# Fitting a nanobody to the strands of Peptidase S24

This site on Peptidase S24 from a Verrucomicrobiota bacterium poses a mixed chemical problem. Its strands carry aromatic and aliphatic side chains close to charged ones, so a binder has to cover greasy surface without leaving buried polar groups unpaired.

Target sequence: MKNADIHTGGSGGGFPSPAEHFPKGSLSLDDYLVKRPAATFFMRMEGEALVLQGICPGDILVVDRSLAPAPGDLAVVVVENEYLVRVWRKGKDGGVRLEAANPAFEPIDVPPRHPVDLFGKVTAVVRKL

Starting nanobody: QVQLQESGGGLVMTGGSLRLSCAVSGRTVSSLSMAWFRQAPGKEREFVSGMTASDGSTYSADSVKDRFTISRDKTKNTVYLQMNSLKPEDTAVYYCAATPFFLWGPPQFENPYKYWGQGTQVTVSS

Predicted structure:
């Protein structure tokens, strides 16, 4: 699998001092959060659809396009030409139900004859204070 | 719905300068990664310069990096490409593109960019 060079040059030394005083194998957040760099994108969460899962506007979502969500996972989908981030659930008759983690947002039911336009699975949330 | 409109293209002599504008409607410009792509005659469209949605940091292709600068004006909801020291090989149609996604910088490939302008012609004469 090829990796794009622009995101692999991060600090395997991205820390200010890889001094010999650090244990070998120090934590790299890129390595921890990004398992498949060539399939991974970041985006900011917009709106409040996921606040009851502790995901707030401005949070960075790590999105892996090589993964299919299981029920309960967060997914980025395209609905009516817009990107949405929702909880993936089983729907009626083999369809998909896209839920918000916020009662102010209505679920979206996608029937089985109209496959969901999936962008990718959200695998992590990052918030910088 | 996000729409992008380029302007500012034209004919310029080698060594001259142009400033391209991309007016953004439908979303706040700072919520998008913005990029300029260009397509020269007979060539594939290529990344020129971009600005990430994460923190507004920029990256430009090696061929233009000391000559072109991307910037934005949040009050006008507009992105600019300042092009200096223009060369005949900069002749192309320049496209503004936008995506909510980012990487360790602005995405440098077309695929993540959902929204595109119609393009503005830049011609650099000898």
């Amino acid at each position: 699998m090829k990796n794009a060079d622009i995101h692999t040059g991060g600090s395997g030394g991205g820390f200010p001092s890889p001094a010999e005083h650090f244990p070998k194998g120090s934590l790299s957040l890129d390595d921890y959060l990004v398992k498949r760099p060539a399939a991974t994108f970041f985006m900011r969460m917009e709106g409040e659809a996921l606040v009851l899962q502790g995901i707030c506007p401005g949070d960075i979502l790590v999105v892996d396009r090589s993964l299919a969500p299981a029920p309960g996972d967060l997914a980025v989908v395209v609905v009516e030409n817009e990107y949405l981030v929702r909880v993936w659930r089983k729907g009626k008759d083999g369809g998909v139900r896209l839920e918000a983690a916020n009662p102010a947002f209505e679920p979206i039911d996608v029937p089985p004859r109209h496959p969901v336009d999936l962008f990718g699975k959200v695998t992590a949330v990052v918030r910088k204070l | 719905q996000v729409q992008l409109q380029e302007s500012g293209g034209g004919l310029v002599m080698t060594g001259g300068s142009l400033r391209l504008s991309c007016a953004v409607s439908g979303r706040t410009v700072s919520s998008l990664s913005m990029a300029w792509f260009r397509q020269a005659p007979g060539k594939e469209r290529e990344f020129v310069s971009g600005m990430t949605a994460s923190d507004g940091s920029t990256y430009s292709a090696d061929s233009v990096k000391d000559r072109f600068t991307i910037s934005r004006d949040k009050t006008k909801n507009t992105v600019y490409l300042q092009m200096n020291s223009l060369k005949p090989e900069d002749t192309a149609v320049y496209y503004c593109a936008a995506t909510p996604f980012f990487l360790w910088g602005p995405p440098q490939f077309e695929n993540p960019y959902k929204y595109w302008g119609q393009g503005t012609q830049v011609t650099v004469s000898s």

All structures and binding effects here are model predictions, not experimental findings. Numbering is sequential along each chain and follows no antibody scheme. Substitutions are made in the binder, always on the best design so far, called the template.

## 1. Leu32Tyr/Pro100Leu

Leu32 in CDR1 has no steady target contact, while Pro100 in CDR3 rests against target Tyr83. The pair is predicted to render the binder far less sticky toward the target. No reliable pose emerges, possibly because this loop depends on proline's rigidity.

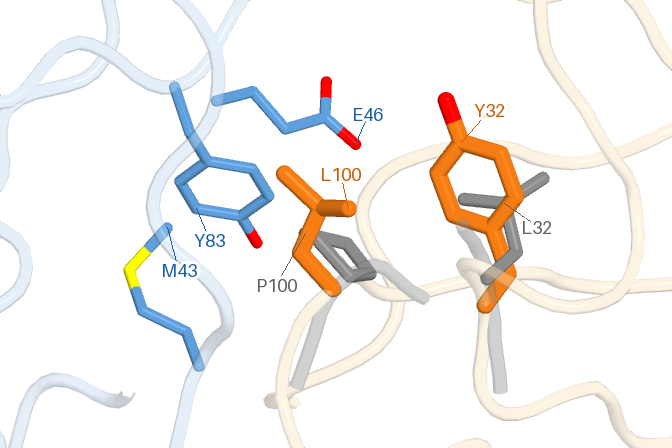
Pro100Leu and Leu32Tyr with target Met43, Glu46 and Tyr83; old side chains are gray, new ones orange and target residues blue. Here and below, any dashes link polar atoms that lie close in one sampled model; some don't hold up in repeat predictions, and the text doesn't count them.

## 2. Leu32Tyr/Pro100Leu/Tyr115Gln

The same pair returns with a change at CDR3 Tyr115, which grazes target Asn81 and Glu82. This is likely a far poorer binder than the template. Its placement is uncertain, and glutamine offers no rescue.

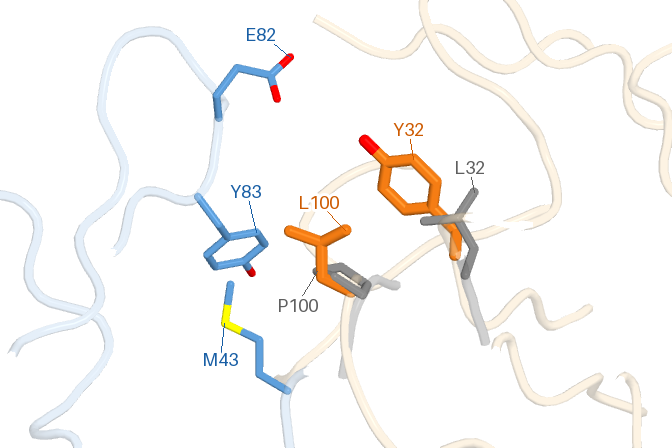
Pro100Leu and Leu32Tyr with target Met43, Glu82 and Tyr83.

## 3. Phe101Leu/Leu103Phe

In CDR3, Phe101 nestles among target Phe41, Met43, Val76, Tyr83 and Phe119, and Leu103 touches target Phe41. Carrying this swap, the binder forms a far weaker predicted interaction than the template, with no dependable pose. A ring at 103 apparently cannot replace one at 101.

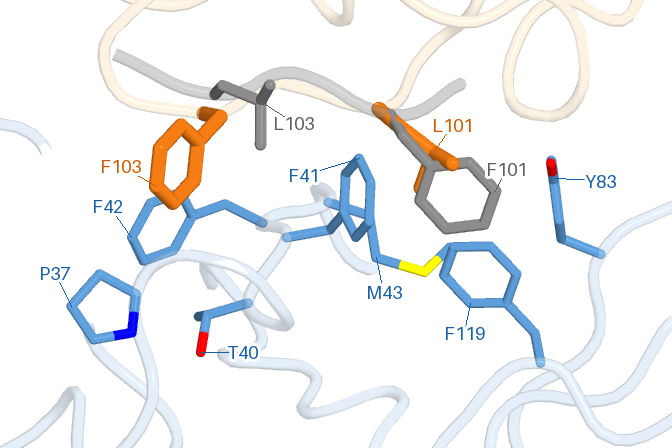
Phe101Leu and Leu103Phe with target Phe41, Met43, Tyr83 and Phe119.

## 4. Leu32Tyr/Ala53Glu

Leu32 lacks a steady partner, and Ala53 in CDR2 only brushes target Arg44. These substitutions render the binder stickier in the model, and the mutant becomes the template.

Glu53 lies against target Arg44 and forms a salt bridge, while Tyr32 makes no steady contact. Charge pairing is the likely benefit, although it is not tested alone. Elsewhere, binder Tyr115 gains a hydrogen bond to the target Asn81 backbone, and binder Trp104 releases target Asp30.

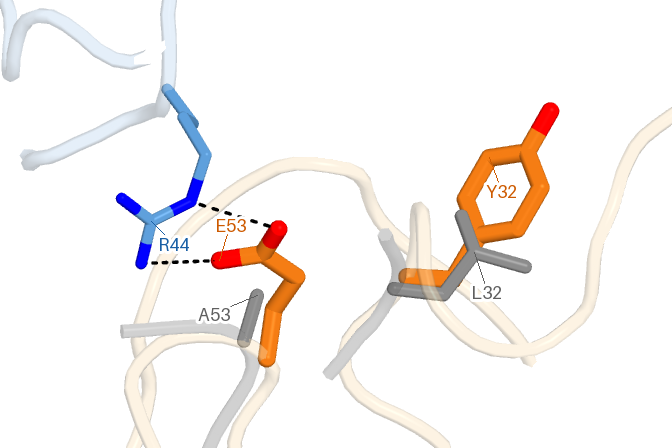
Ala53Glu and Leu32Tyr with target Arg44.

## 5. Phe101Gln/Phe102Glu/Pro112Ala

Phe101 covers the target's aromatic patch, and Pro112 touches target Phe41. Binder Phe102 pairs backbones with target Phe42 and contacts Met43, Arg44 and Ile60. The mutant is likely a much poorer binder than the template. It has no trustworthy pose, plausibly because polar side chains are costly to bury on this greasy surface.

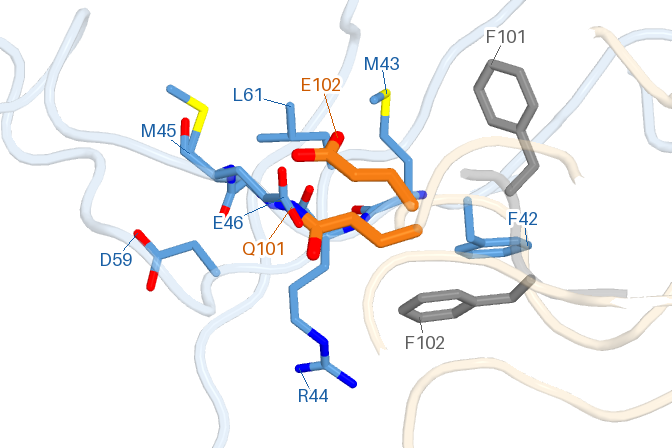
Phe102Glu and Phe101Gln overlaid on the template pose, with target Phe42, Met43 and Arg44.

## 6. Pro100Leu/Tyr115Glu

Pro100 touches target Met43 and Tyr83. Binder Tyr115 lies against target Asn81 and Tyr83, hydrogen bonding to the former's backbone. With both replaced, the computed interaction is far weaker than the template's. No clear pose is available to show which change is responsible.

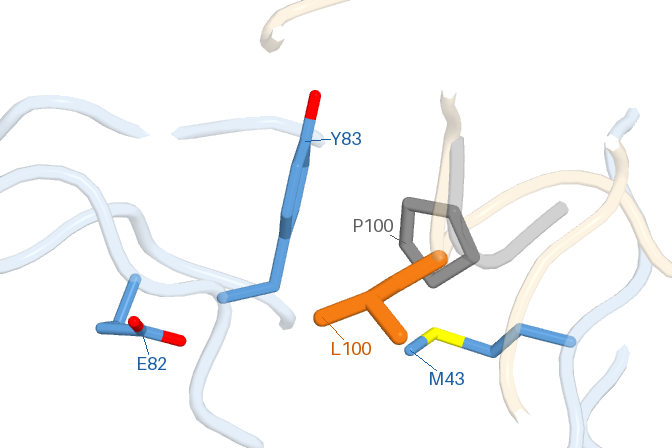
Pro100Leu overlaid on the template pose, with target Met43, Glu82 and Tyr83.

## 7. Ser31Tyr/Pro100Leu/Glu110Asp

Ser31 in CDR1 hydrogen bonds to target Glu46, Pro100 touches target Met43 and Tyr83, and Glu110 in CDR3 forms a salt bridge with target Arg65. The trio is predicted to make the binder stickier and is carried forward.

The pose shifts. Tyr31 lies against target Arg44 and Gly58 and hydrogen bonds to the backbones of Met45 and Gly58. Leu100 pairs backbones with target Arg44 and touches Glu46, while Asp110 trades the salt bridge for a backbone hydrogen bond with target Tyr83. Binder Phe109 reaches target Tyr83 and Phe119, and binder Lys114 pairs with target Glu46.

Leucine has the backbone NH that proline lacks, which may help it pair with a strand. Every earlier mutant containing Leu100 fares badly, however, so any benefit seems to depend on the accompanying residues.

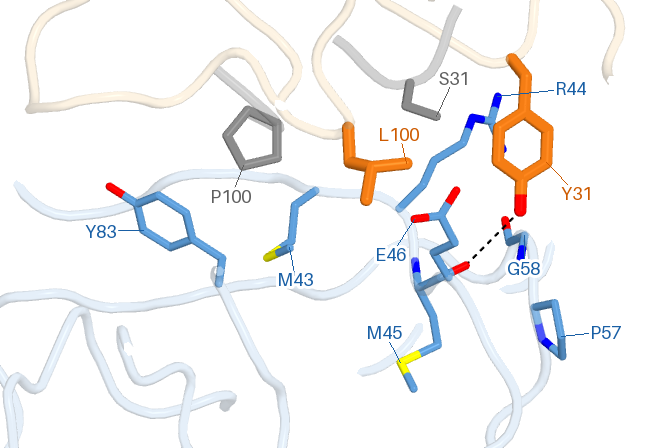
Pro100Leu and Ser31Tyr with target Arg44, Met45, Glu46, Gly58 and Tyr83.

## 8. Glu53Gly/Leu100Pro

Both original residues hold target Arg44, Glu53 by a salt bridge and Leu100 through the backbone. The result is likely a far poorer binder than the template, and its pose is unresolved. Removing the charge and the backbone NH together probably undermines that hold.

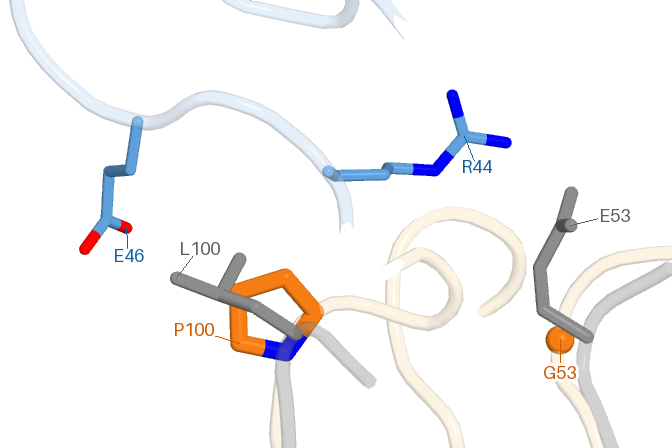
Leu100Pro and Glu53Gly overlaid on the template pose, with target Arg44 and Glu46.

## 9. Arg27Pro/Pro107Ala

Neither Arg27 in CDR1 nor Pro107 in CDR3 steadily touches the target. Carrying these substitutions, the binder forms a far weaker modelled interaction than the template.

The new residues also lack steady partners, but binder Tyr31 loses its hydrogen bond to target Gly58, and binder Phe109 leaves target Phe41 and Tyr83 as other contacts form. Altered loop shape may be responsible, since direct contacts offer no explanation.

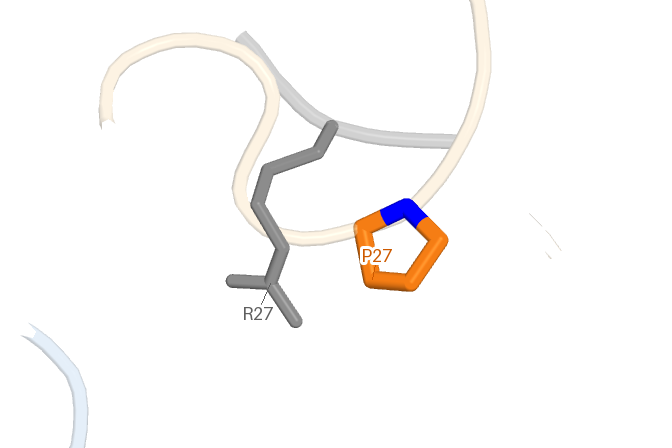
Arg27Pro, with the old binder overlaid on the new pose and no target residue close enough to draw.

## 10. Tyr31Gln/Trp104Asp

Tyr31 engages target Arg44, Met45 and Gly58, and Trp104 in CDR3 touches target Lys2. The changes are expected to leave the binder far less sticky. No reliable pose is found, perhaps because smaller polar groups cannot reproduce the rings' packing.

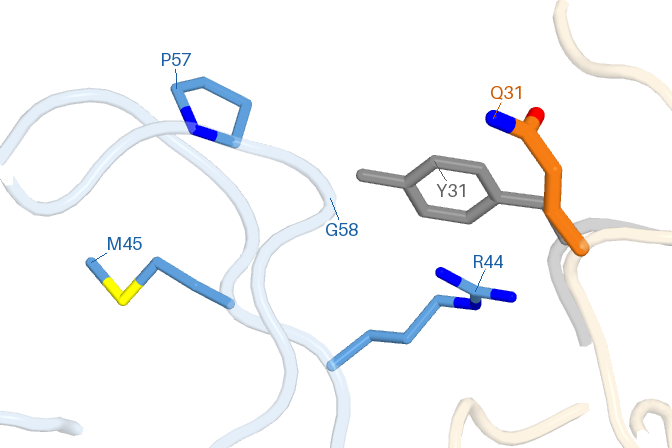
Tyr31Gln overlaid on the template pose, with target Arg44, Met45, Pro57 and Gly58.

## 11. Glu53Gln/Asn111Ile

Glu53 pairs with target Arg44, while Asn111 in CDR3 skims target Asn81 and Tyr83. This is likely a much poorer binder than the template. Ile111 reaches target Phe41, but Gln53 has no steady contact and binder Tyr31 leaves target Gly58. Glutamine keeps glutamate's size without its charge, so the lost salt bridge is a reasonable suspect.

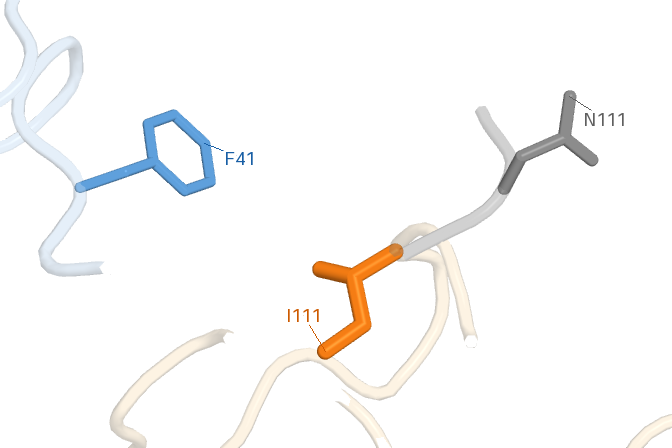
Asn111Ile with target Phe41, the old binder overlaid on the new pose.

## 12. Arg27Pro/Tyr115Gln

Arg27 has no steady partner, while Tyr115 touches and hydrogen bonds to target Glu46. Carrying this pair, the binder forms a stronger predicted interaction than the template and takes its place.

Pro27 makes no steady contact, and Gln115 only grazes target Glu82. Target Glu46 loses its salt bridge to binder Lys114 but gains hydrogen bonds with binder Gln1 and Thr28. This rearrangement may explain the gain, which cannot be assigned to either substitution alone.

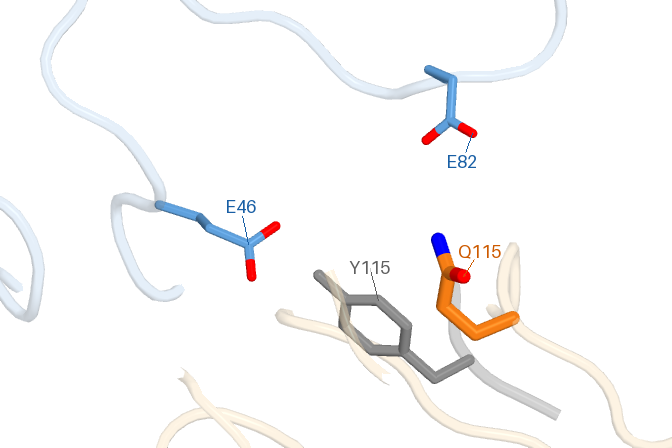
Tyr115Gln with target Glu46 and Glu82.

## 13. Leu100Tyr/Phe109Pro

Leu100 touches target Met43 and Glu46 and pairs backbones with Arg44, while Phe109 rests on target Phe41 and Phe119. In the model, these substitutions render the binder far less sticky, with no settled pose. Tyrosine may crowd the strand, and proline both removes an aromatic ring and constrains the loop.

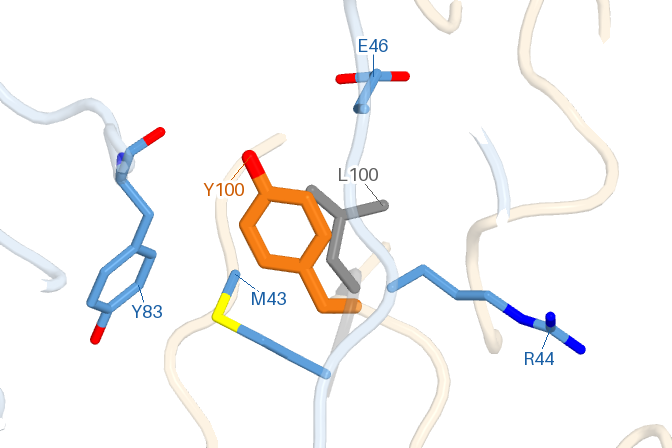
Leu100Tyr overlaid on the template pose, with target Met43, Arg44, Glu46 and Tyr83.

## 14. Tyr32Lys/Glu53Gln

Tyr32 now touches and hydrogen bonds to target Glu46, and Glu53 pairs with target Arg44. The mutant is likely a far poorer binder than the template and cannot be placed reliably. Lysine could in principle pair with target Glu46, but apparently does not offset losing the ring and the acid.

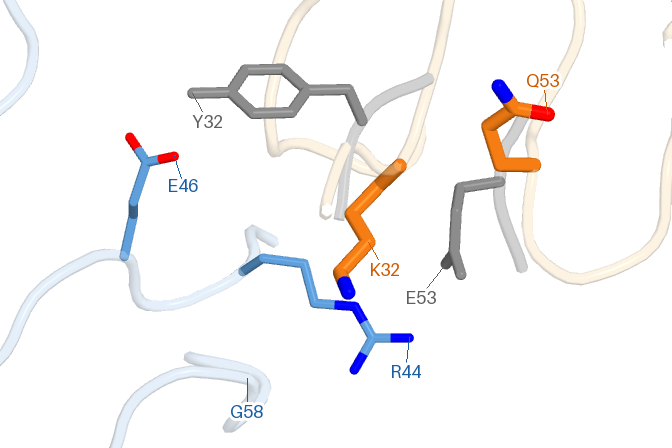
Tyr32Lys and Glu53Gln overlaid on the template pose, with target Arg44, Glu46 and Gly58.

## 15. Tyr31Asn/Phe101Met/Lys114Tyr

Tyr31 contacts target Arg44, Glu46, Pro57 and Gly58, and binder Phe101 covers the aromatic patch. Binder Lys114 hydrogen bonds to target Asn81 and touches Tyr83. With all three replaced, the predicted interaction is far weaker than the template's. No credible pose remains, possibly because several parts of the interface are disturbed at once.

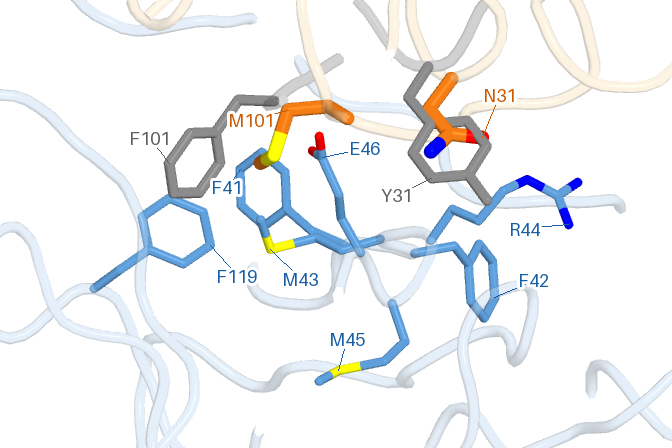
Phe101Met and Tyr31Asn with target Phe41, Met43, Arg44, Glu46 and Phe119.

## 16. Phe101Leu/Phe109Tyr

Both phenylalanines touch target Phe41 and Phe119, and Phe101 also reaches target Met43 and Tyr83. The pair is predicted to make the binder less sticky, a milder setback than the earlier ones.

Leu101 keeps its other partners but loses target Phe41, while Tyr109 retains only that residue. Leucine seems to preserve greasy contact with less reach, and the added hydroxyl may suit the patch poorly.

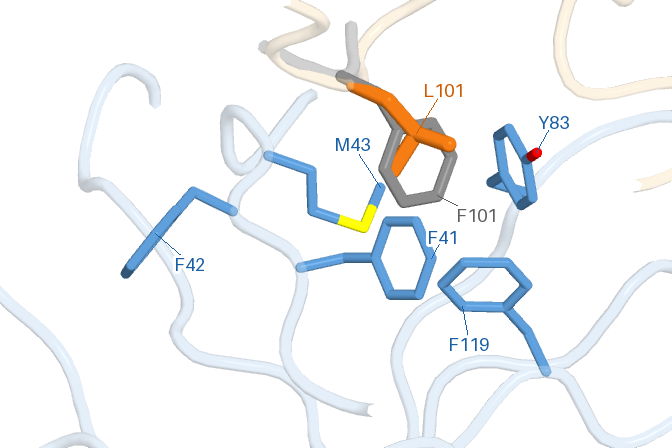
Phe101Leu with target Phe41, Met43, Tyr83 and Phe119.

## 17. Leu100Gln/Lys114His

Leu100 lies along target Met43, Arg44 and Glu46, and Lys114 engages target Asn81 and Tyr83. This is likely a far poorer binder than the template, with an uncertain pose. Glutamine retains a backbone NH, which points toward lost nonpolar packing, histidine's shorter reach, or both.

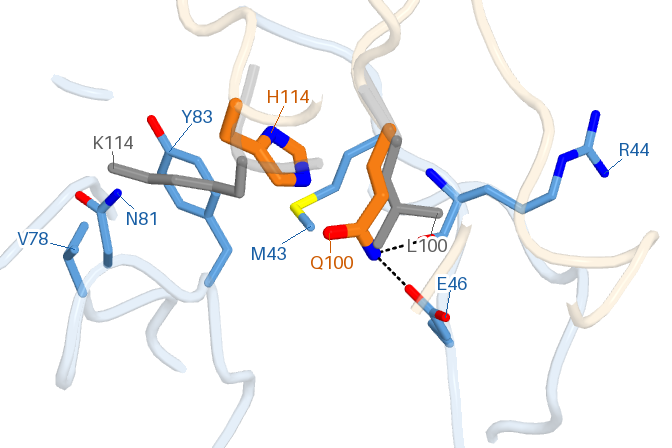
Leu100Gln and Lys114His with target Met43, Arg44, Glu46, Asn81 and Tyr83.

## 18. Tyr32Gly/Phe102Tyr

Tyr32 hydrogen bonds to target Glu46, while Phe102 pairs backbones with target Phe42 and touches Met43, Arg44 and Ile60. Carrying these changes, the binder forms a far weaker computed interaction than the template and has no dependable pose. Glycine removes a hydrogen-bonding side chain, and the new hydroxyl at 102 may be costly to bury.

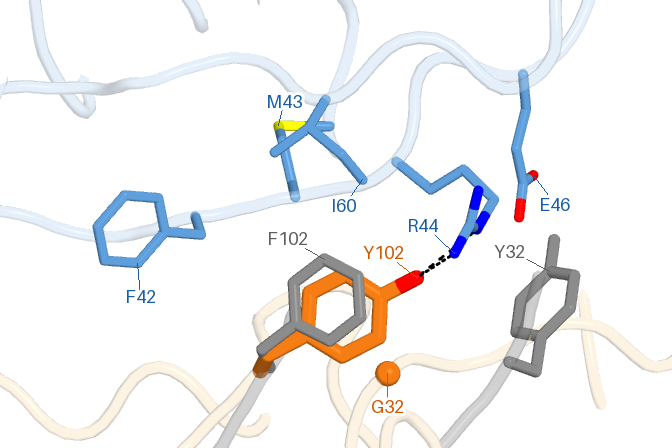
Phe102Tyr and Tyr32Gly with target Phe42, Arg44, Glu46 and Ile60.

## The resulting design and the target's preferences

The best design is mutant 12, predicted to bind far better than the starting nanobody. It carries Arg27Pro/Ser31Tyr/Leu32Tyr/Ala53Glu/Pro100Leu/Glu110Asp/Tyr115Gln, and its interface is modelled with confidence.

Final sequence: QVQLQESGGGLVMTGGSLRLSCAVSGPTVSYYSMAWFRQAPGKEREFVSGMTESDGSTYSADSVKDRFTISRDKTKNTVYLQMNSLKPEDTAVYYCAATLFFLWGPPQFDNPYKQWGQGTQVTVSS

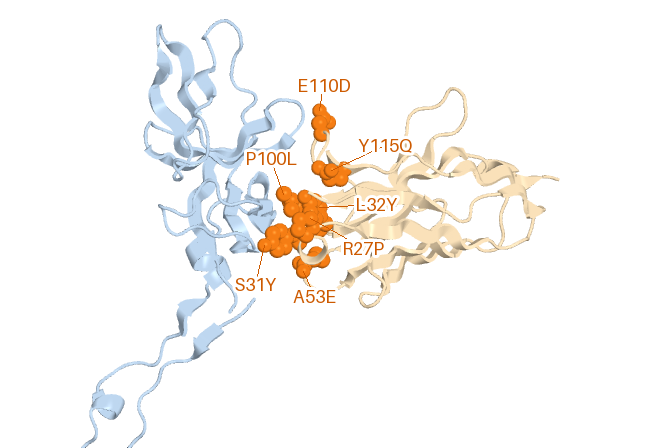
The final complex, with the target pale blue, the binder pale orange and side chains that differ from the start as orange spheres.

The predictions favor a hydrophobic CDR3 that also pairs with the target's backbone. Binder Leu100 and Phe102 make those hydrogen bonds with target Arg44 and Phe42, respectively. Phenylalanines at binder positions 101 and 109 cover target Phe41 and Phe119, with 101 extending to Met43 and Tyr83.

Around this core, they favor an acid at binder position 53 for target Arg44 and tyrosine at 31 against target Pro57 and Gly58. Binder Thr28 and Tyr32 supply hydrogen bonds to target Glu46, and the long side chain of binder Lys114 reaches target Asn81 and Tyr83.

They disfavor combinations that put polar groups in the core, neutralize position 53 or strip the CDR1 rings. Proline changes depend on context, even away from the interface. Because every mutant combines substitutions, these preferences are inferences, best applied together.